Mutational analysis of a minibinder against a SnoaL-like protein

The target was a SnoaL-like domain-containing protein from Bacteroidota.

Target sequence: MNTQQVANRLVELCRQGENMQALKELYAQDIVSKEMPGSPNEVTSGIDAVIKKSEDWYASVEEYHGGEISEPVVAENHFSCTMKMDCTFKEQGRMQIEEVCVYKVNDGKITEEQFFYSMPN

Starting minibinder sequence: EFTLESYNSPGFRAARLEVARQLRENPKAQQAVAKENLGDKAGEPFIYRVFMQQLGRALDDDPEVLIRLAKRLGLSPEEFVAAQARVVARAQ

Predicted structure:
């Protein structure tokens, strides 16, 4: 798969709520996942650790109310999209969150992901 | 009684935005505020992220989120902002 095909498939799976399938199908074994600087677990390496990170996310959510994922924008071996989510979190209540997601692709697999979101400014 | 007018009063708005400014691009201050509000859960990446985004909105333009964050600590919105200002000052 080329980068555009990987991007389209990721967005398709995420829109269907198949986020764990996206990790299994599209992510490299040596995936590096990055949060905003200074965050706990700012860098998570390896597919097993990234799967665990995703499972912790689902465990923190009480209810999903809906969301929106943009069409991907592709440049050579990178693509990006935005994701919006309206969730009730078990310990924090209801919140609408959004982020820019940037992905690097090598040999038809995502090898890096990075998430950008507003911190207090 | 805390109101939208109270939230947008010049003094309170200035106080909220100053805390936000001191947190901007300051991981130590952010981590200190997260620890104060979340305790041991400040090390949990998604709990940390959601709190920081909630705090950002509470300080910027969302009085309902501010009320919710303050209530979790047993504080008024004014006491909450003052408490965060003190935490940030100590982290400097």
């Amino acid at each position: 798969m080329n980068t555009q095909q990987v991007a389209n498939r990721l967005v398709e799976l995420c829109r269907q709520g198949e986020n764990m399938q996206a990790l299994k199908e599209l992510y490299a074994q040596d995936i590096v996942s990055k949060e905003m600087p200074g965050s706990p677990n700012e860098v998570t390496s390896g597919i097993d650790a990234v799967i665990k990170k995703s499972e912790d996310w689902y465990a923190s959510v009480e209810e999903y109310h809906g969301g929106e994922i943009s069409e991907p924008v592709v440049a050579e071996n990178h693509f990006s999209c935005t994701m919006k989510m309206d969730c009730t979190f078990k310990e924090q209540g209801r919140m609408q969150i959004e982020e820019v997601c940037v992905y690097k692709v090598n040999d038809g697999k995502i090898t890096e992901e990075q998430f950008f979101y507003s911190m207090p400014n | 009684e805390f109101t939208l007018e109270s939230y947008n009063s010049p003094g309170f708005r200035a106080a909220r935005l100053e805390v936000a400014r001191q947190l901007r691009e300051n991981p130590k201050a952010q981590q200190a505020v997260a620890k104060e509000n979340l305790g041991d859960k400040a090390g949990e990446p998604f709990i940390y992220r959601v709190f920081m985004q909630q705090l950002g909105r509470a300080l910027d333009d969302d009085p309902e989120v501010l009320i919710r964050l303050a209530k979790r600590l047993g504080l008024s919105p004014e006491e909450f902002v003052a408490a965060q200002a003190r935490v940030v000052a100590r982290a400097q």

All structures and outcomes described here were predicted, and none was measured.

The first candidate carried the binder mutations R21M, R24L and F46I, and its predicted binding was, in short, far worse. In the starting design, F46 of helix 4 had rested against target K53 and W57, and R24 against target N121, which R21 only grazed. No reliable complex emerged, possibly because isoleucine suited the surface at target W57 poorly. The starting design remained the running best.

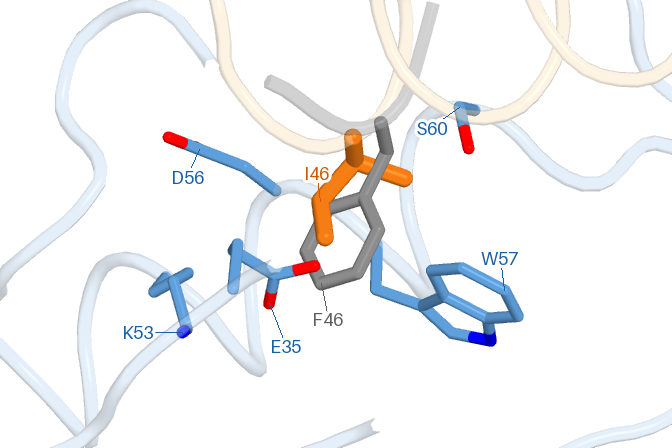
F46I beside target K53 and W57, with the old side chain gray, the new one orange and target residues blue. Here and below, any dashes link polar atoms that lie close in one sampled model; some don't hold up in repeat predictions, and the text doesn't count them.

Introducing A20L, R24H and R49M into the binder was expected to lower affinity sharply. A20 and R24 had both contacted target N121, while R49 had formed a salt bridge with target E99 and leaned on target Y117. Methionine cannot supply that charge, which may explain why the candidate found no dependable position.

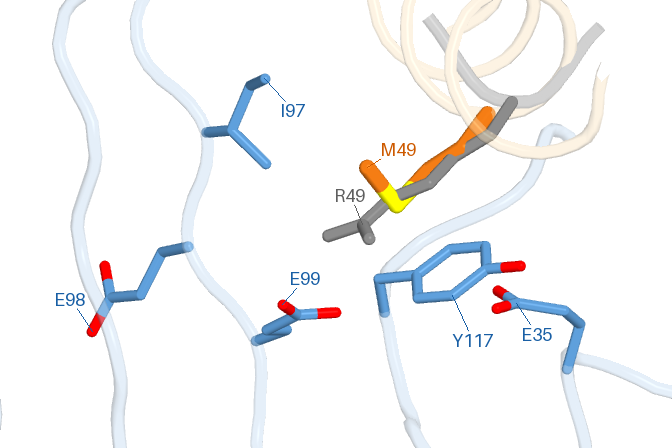
R49M near target E98, E99 and Y117.

For S6D, A32E and R57Q, the conclusion was that modelled binding deteriorated. Of the original residues, only R57 had engaged the target steadily, lying against its M95 and hydrogen bonding to its Q96 backbone. The new arrangement was uncertain, so losing this arginine was only a plausible cause.

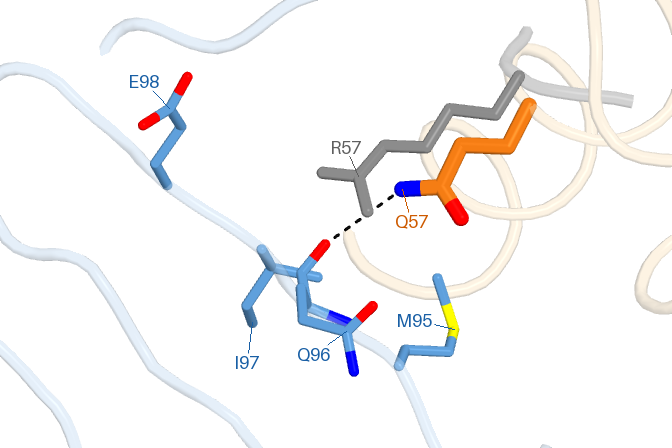
R57Q near target M95 and Q96.

In the Q53R, R72S and V88I variant, predicted recognition of the target was much poorer. Q53 had contacted target Y117, R72 had hydrogen bonded to the backbone of target E91, and V88 had made no lasting contact. Serine may have been too short to replace R72, but no trustworthy structure confirmed this.

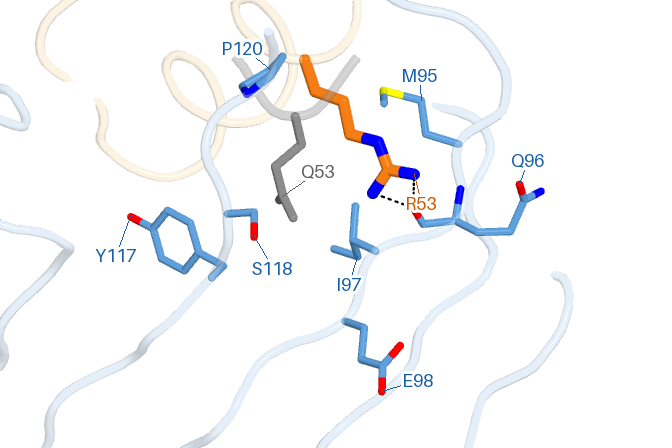
Q53R among target M95, Y117 and S118.

With A42M, R49K and R57Y, computed target engagement was reduced relative to the running best. A42 had merely brushed target P40, whereas the arginines had bonded to target E99 and Q96. The candidate could not be placed reliably. Lysine preserves charge but lacks arginine's broad hydrogen-bonding group, which may have mattered.

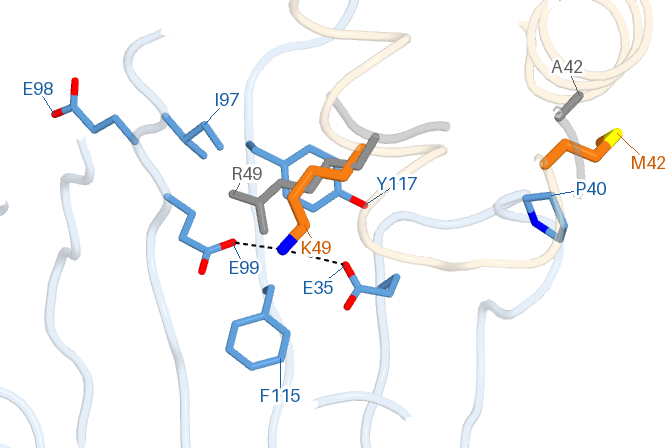
R49K and A42M with target P40, E99 and Y117.

In a word, predicted binding with I47V, R57H and R68V was worse. V47 kept the backbone hydrogen bond to target Q92. However, H57 lost the bond to target Q96 and scarcely reached target M95, and V68 lost the bond to target R94. The shorter side chains apparently could not span the distance to the target backbone.

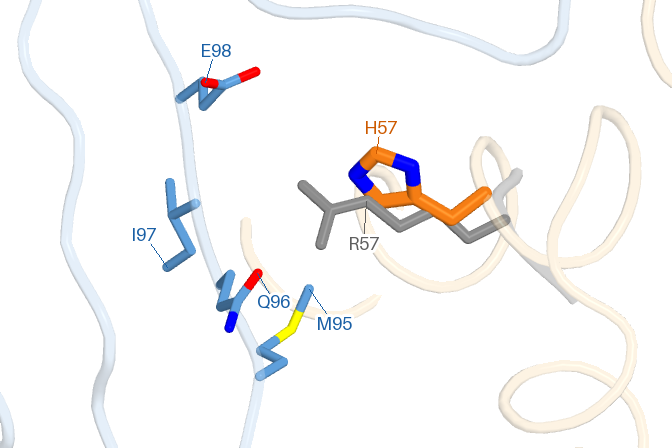
R57H beside target M95 and Q96.

R21P, A42E and Y48G were expected to weaken affinity greatly. R21 and A42 had been marginal contacts, but Y48 had covered target S39 and P40. No credible complex was obtained. Glycine removed the aromatic ring, and both glycine and proline may have destabilized their helices.

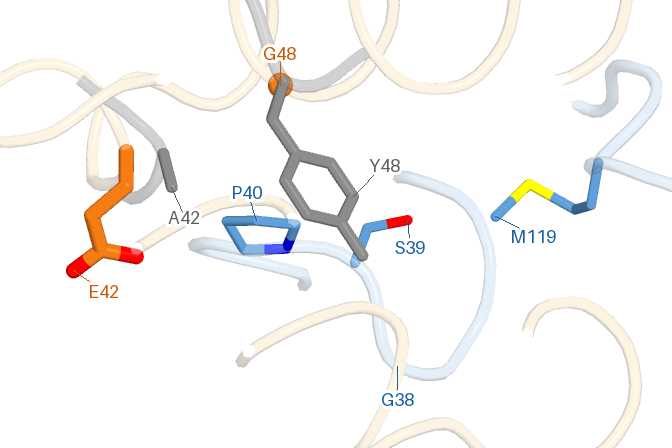
Y48G and A42E near target S39 and P40.

The finding for F46R, F51H and Q53R, all in helix 4, was that predicted binding improved. R46 retained contact with target W57, and H51 settled against target Q92, which F51 had only grazed. R53 exchanged contact with target Y117 for packing on target M95 and a hydrogen bond to the backbone of target S118.

The binder also shifted: R49 reached the backbone of target E98 and V50 met target W57, while L23, Q31 and K41 lost contacts and E44 approached the like-charged target D56. Helix 4 thus seemed better seated, although no single mutation could be credited. This candidate became the running best.

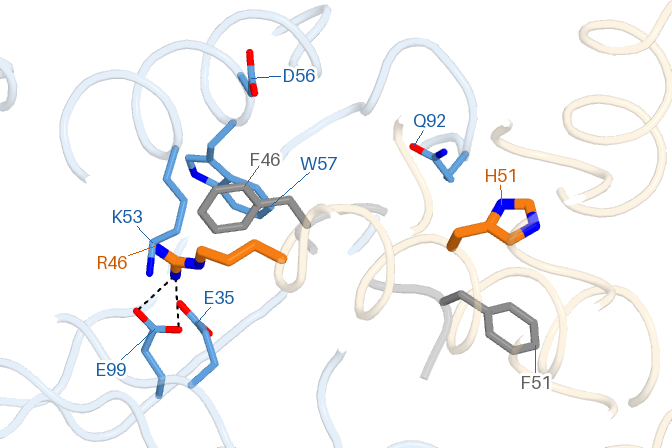
F46R and F51H with target E35, W57, Q92 and E99.

In the variant adding Q30A, Q31K and E44N, modelled recognition was about the same. N44 removed the like-charge pairing with target D56 and bonded to the backbone of target K53. K31 newly engaged target G38, S39 and P40, while A30 gave up faint contacts. Q54, however, lost its hold on target Q92, R94 and M95, perhaps cancelling the gains. The mutations were not retained.

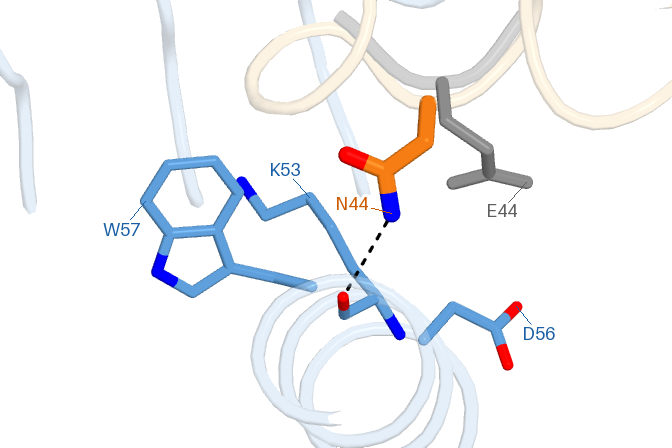
E44N near target K53, D56 and W57.

The effect of A42T, V50M and R68V was a steep fall in predicted engagement. A42 had been peripheral, but V50 had nestled among target W57, F89, Q92 and M95, and R68 had paired with target E62. Crowding at position 50 or loss of that salt bridge could explain the absence of a reliable complex.

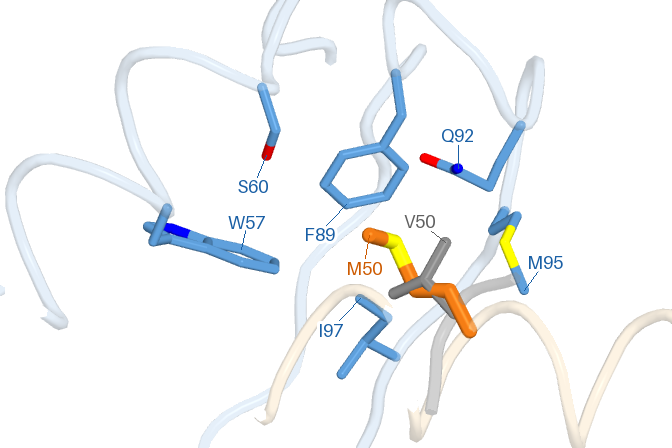
V50M among target W57, F89, Q92 and M95.

Put briefly, computed binding with G43D, Y48R and V50L was far worse. D43 lost glycine's backbone hydrogen bond to target N41, R48 bonded to the backbone of target P40 instead of packing against it, and L50 lost target M95. The binder moved, forming some new contacts but breaking the bonds from Q54 to the target backbone. The larger leucine may have helped displace helix 4.

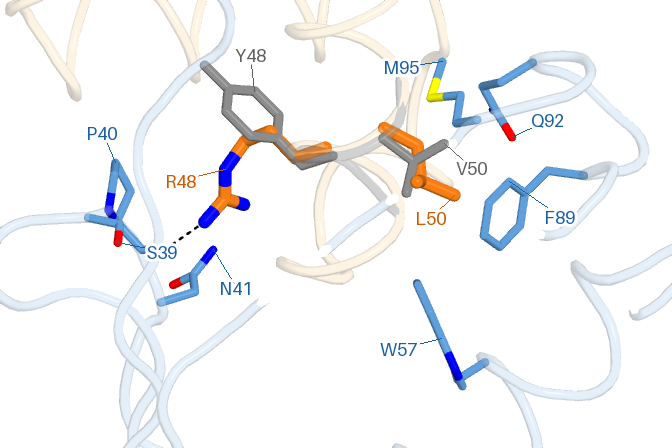
V50L and Y48R with target P40, W57, F89 and M95.

L23S, Q30N and Q54F were expected to reduce affinity severely. L23 and Q30 had hardly reached the target, whereas Q54 had hydrogen bonded to the backbone of target Q92 and R94. A phenylalanine side chain cannot make those bonds, a possible reason that no convincing binding mode appeared.

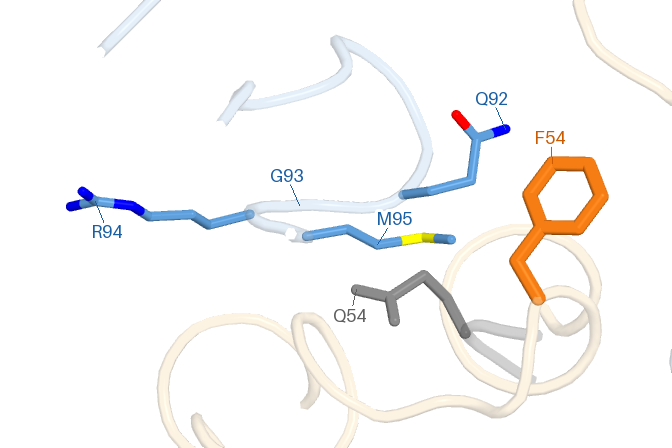
Q54F, superimposed on the earlier design's pose, near target Q92, R94 and M95.

For R49E, R57Y and R68W, the result was that predicted binding deteriorated greatly. The arginines had provided salt bridges to target E99 and E62 and hydrogen bonds to the target backbone. Placement became uncertain, but a glutamate at position 49 would probably repel target E99, and tryptophan could not balance the charge of target E62.

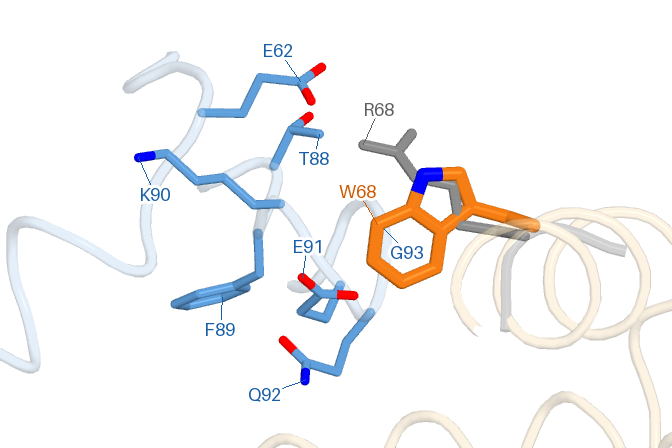
R68W, overlaid on the earlier design's pose, near target E62, Q92 and G93.

In the Q30A, E44N and L73R variant, predicted recognition was far better. In the loop before helix 4, neutral N44 relieved the likely repulsion from target D56 and hydrogen bonded to the backbone of target K53. Nearby, P45 gained contact with target K53 and I47 with target W57. H51 formed a hydrogen bond to target Q92, although R57 lost its bond to target R94.

A30 only skimmed target N121, and position 73 in helix 5 had no stable target contact before or after. Q30A and E44N had brought no net benefit alongside Q31K, but here Q54 kept its contacts, which may account for the difference. The contacts did not reveal what L73R contributed. All three mutations entered the running best.

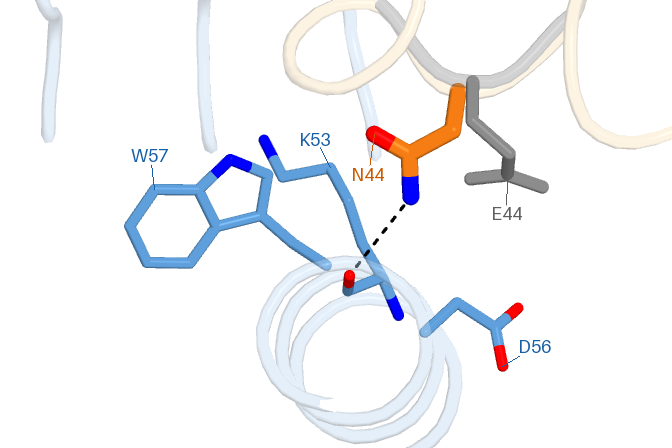
E44N beside target K53, D56 and W57.

Relative to this running best, G43L, Y48M and V50M greatly reduced modelled engagement. L43 and M48 preserved the contacts with target N41 and P40. M50 touched more of the target than valine had, adding its W57 and I97, yet I47 lost target W57 and H51 lost target Q92. Extra bulk may have come at the expense of neighbouring residues.

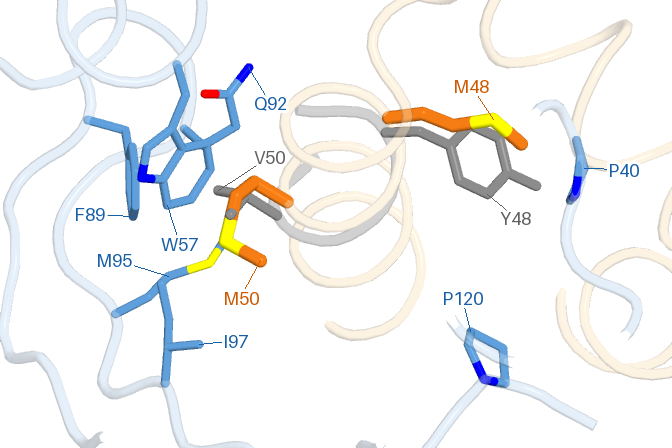
V50M and Y48M with target P40, W57, Q92 and I97.

Summed up in a word, predicted binding with R24H, G43K and R46Y was worse. Contacts at positions 24 and 43 were unchanged. Y46 lay against target E35, K53, W57 and F115, but forfeited the salt bridges that R46 made with target E35 and E99. Charge pairing seemed more valuable here than broader aromatic packing.

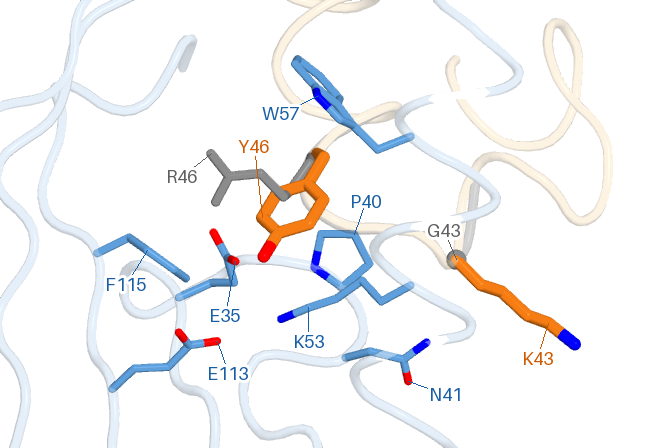
R46Y and G43K with target E35, N41, W57 and F115.

R53Q, Q54R and D60S were expected to lower affinity. R54 reproduced the contacts of glutamine, and position 60 had no steady partner in either form. Q53, however, lost the hydrogen bond to target S118 and only brushed target M95, suggesting that arginine's length had been useful.

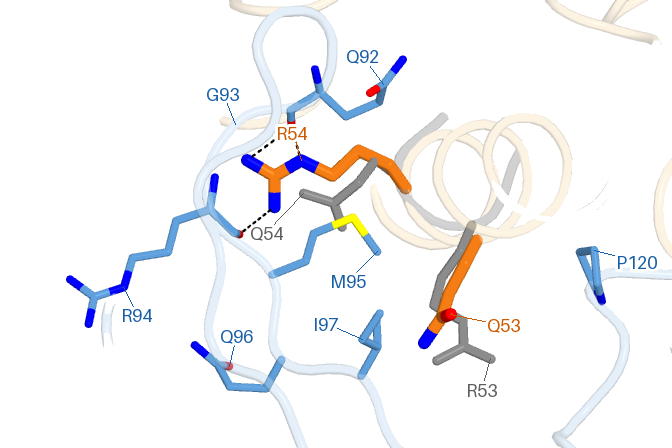
Q54R and R53Q near target Q92, R94 and M95.

The verdict on R49Q, L69V and R72M was that computed binding deteriorated sharply. R49 had held target E98, E99 and Y117, while L69 and R72 in helix 5 had rested on target Q92 and E91. As with every other candidate replacing R49, no reliable complex resulted, although that residue was never changed alone.

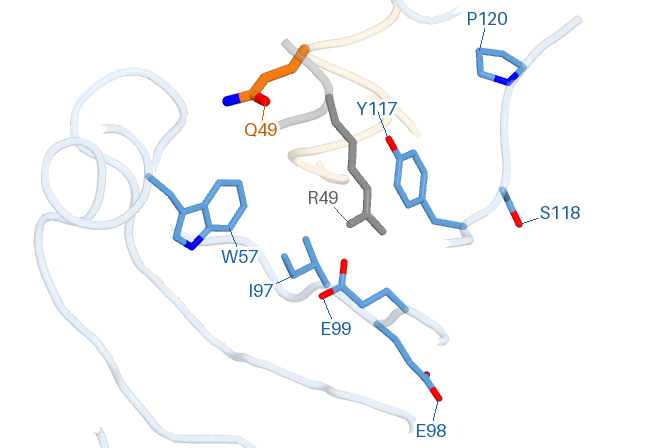
R49Q near target E98, E99 and Y117.

In the K41A, R53Q and Q54R variant, predicted recognition was poorer. A41 gave up a slight contact with target E91, which R72 also left, while R54 again matched glutamine's contacts. Q53 kept the bond to target S118 this time but rested on target P120 instead of M95. Both candidates with this reversion therefore weakened its packing on target M95, though a cost from Q54R could not be excluded.

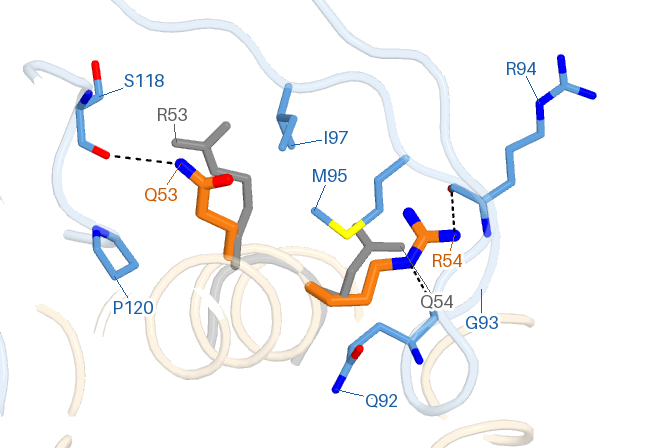
Q54R and R53Q with target M95, S118 and P120.

The best design overall combined Q30A, E44N, F46R, F51H, Q53R and L73R. Its interface was modelled with confidence, and it was predicted to bind far better than the starting design.

Final sequence: EFTLESYNSPGFRAARLEVARQLRENPKAAQAVAKENLGDKAGNPRIYRVHMRQLGRALDDDPEVLIRLAKRRGLSPEEFVAAQARVVARAQ

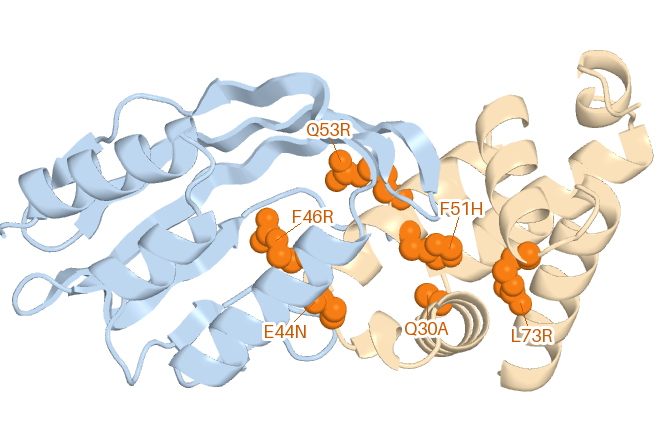
The final complex, with the target pale blue, the binder pale orange and side chains differing from the start as orange spheres.

Because mutations always came in groups, preferences at individual positions remained inferences. The predictions favored an interface carried by binder helix 4, with arginines at 46 and 49 facing target E35 and E99, and R68 of helix 5 facing target E62. They also favored a compact valine at 50 against target F89 and M95, a hydrogen-bonding histidine at 51 beside target Q92, a long arginine at 53 across target M95, and glutamine at 54 for the backbone of target Q92 and R94. Around the start of the helix, they favored keeping G43 and Y48 by target N41 and P40, with a neutral polar residue at 44.

The predictions argued against acidic side chains near target D56 or E99, removal of the salt-bridging arginines, an aromatic ring at 54, and leucine or methionine at 50. Bulkier or more widely packing side chains brought no predicted advantage when salt bridges or neighbouring hydrogen bonds were lost in exchange.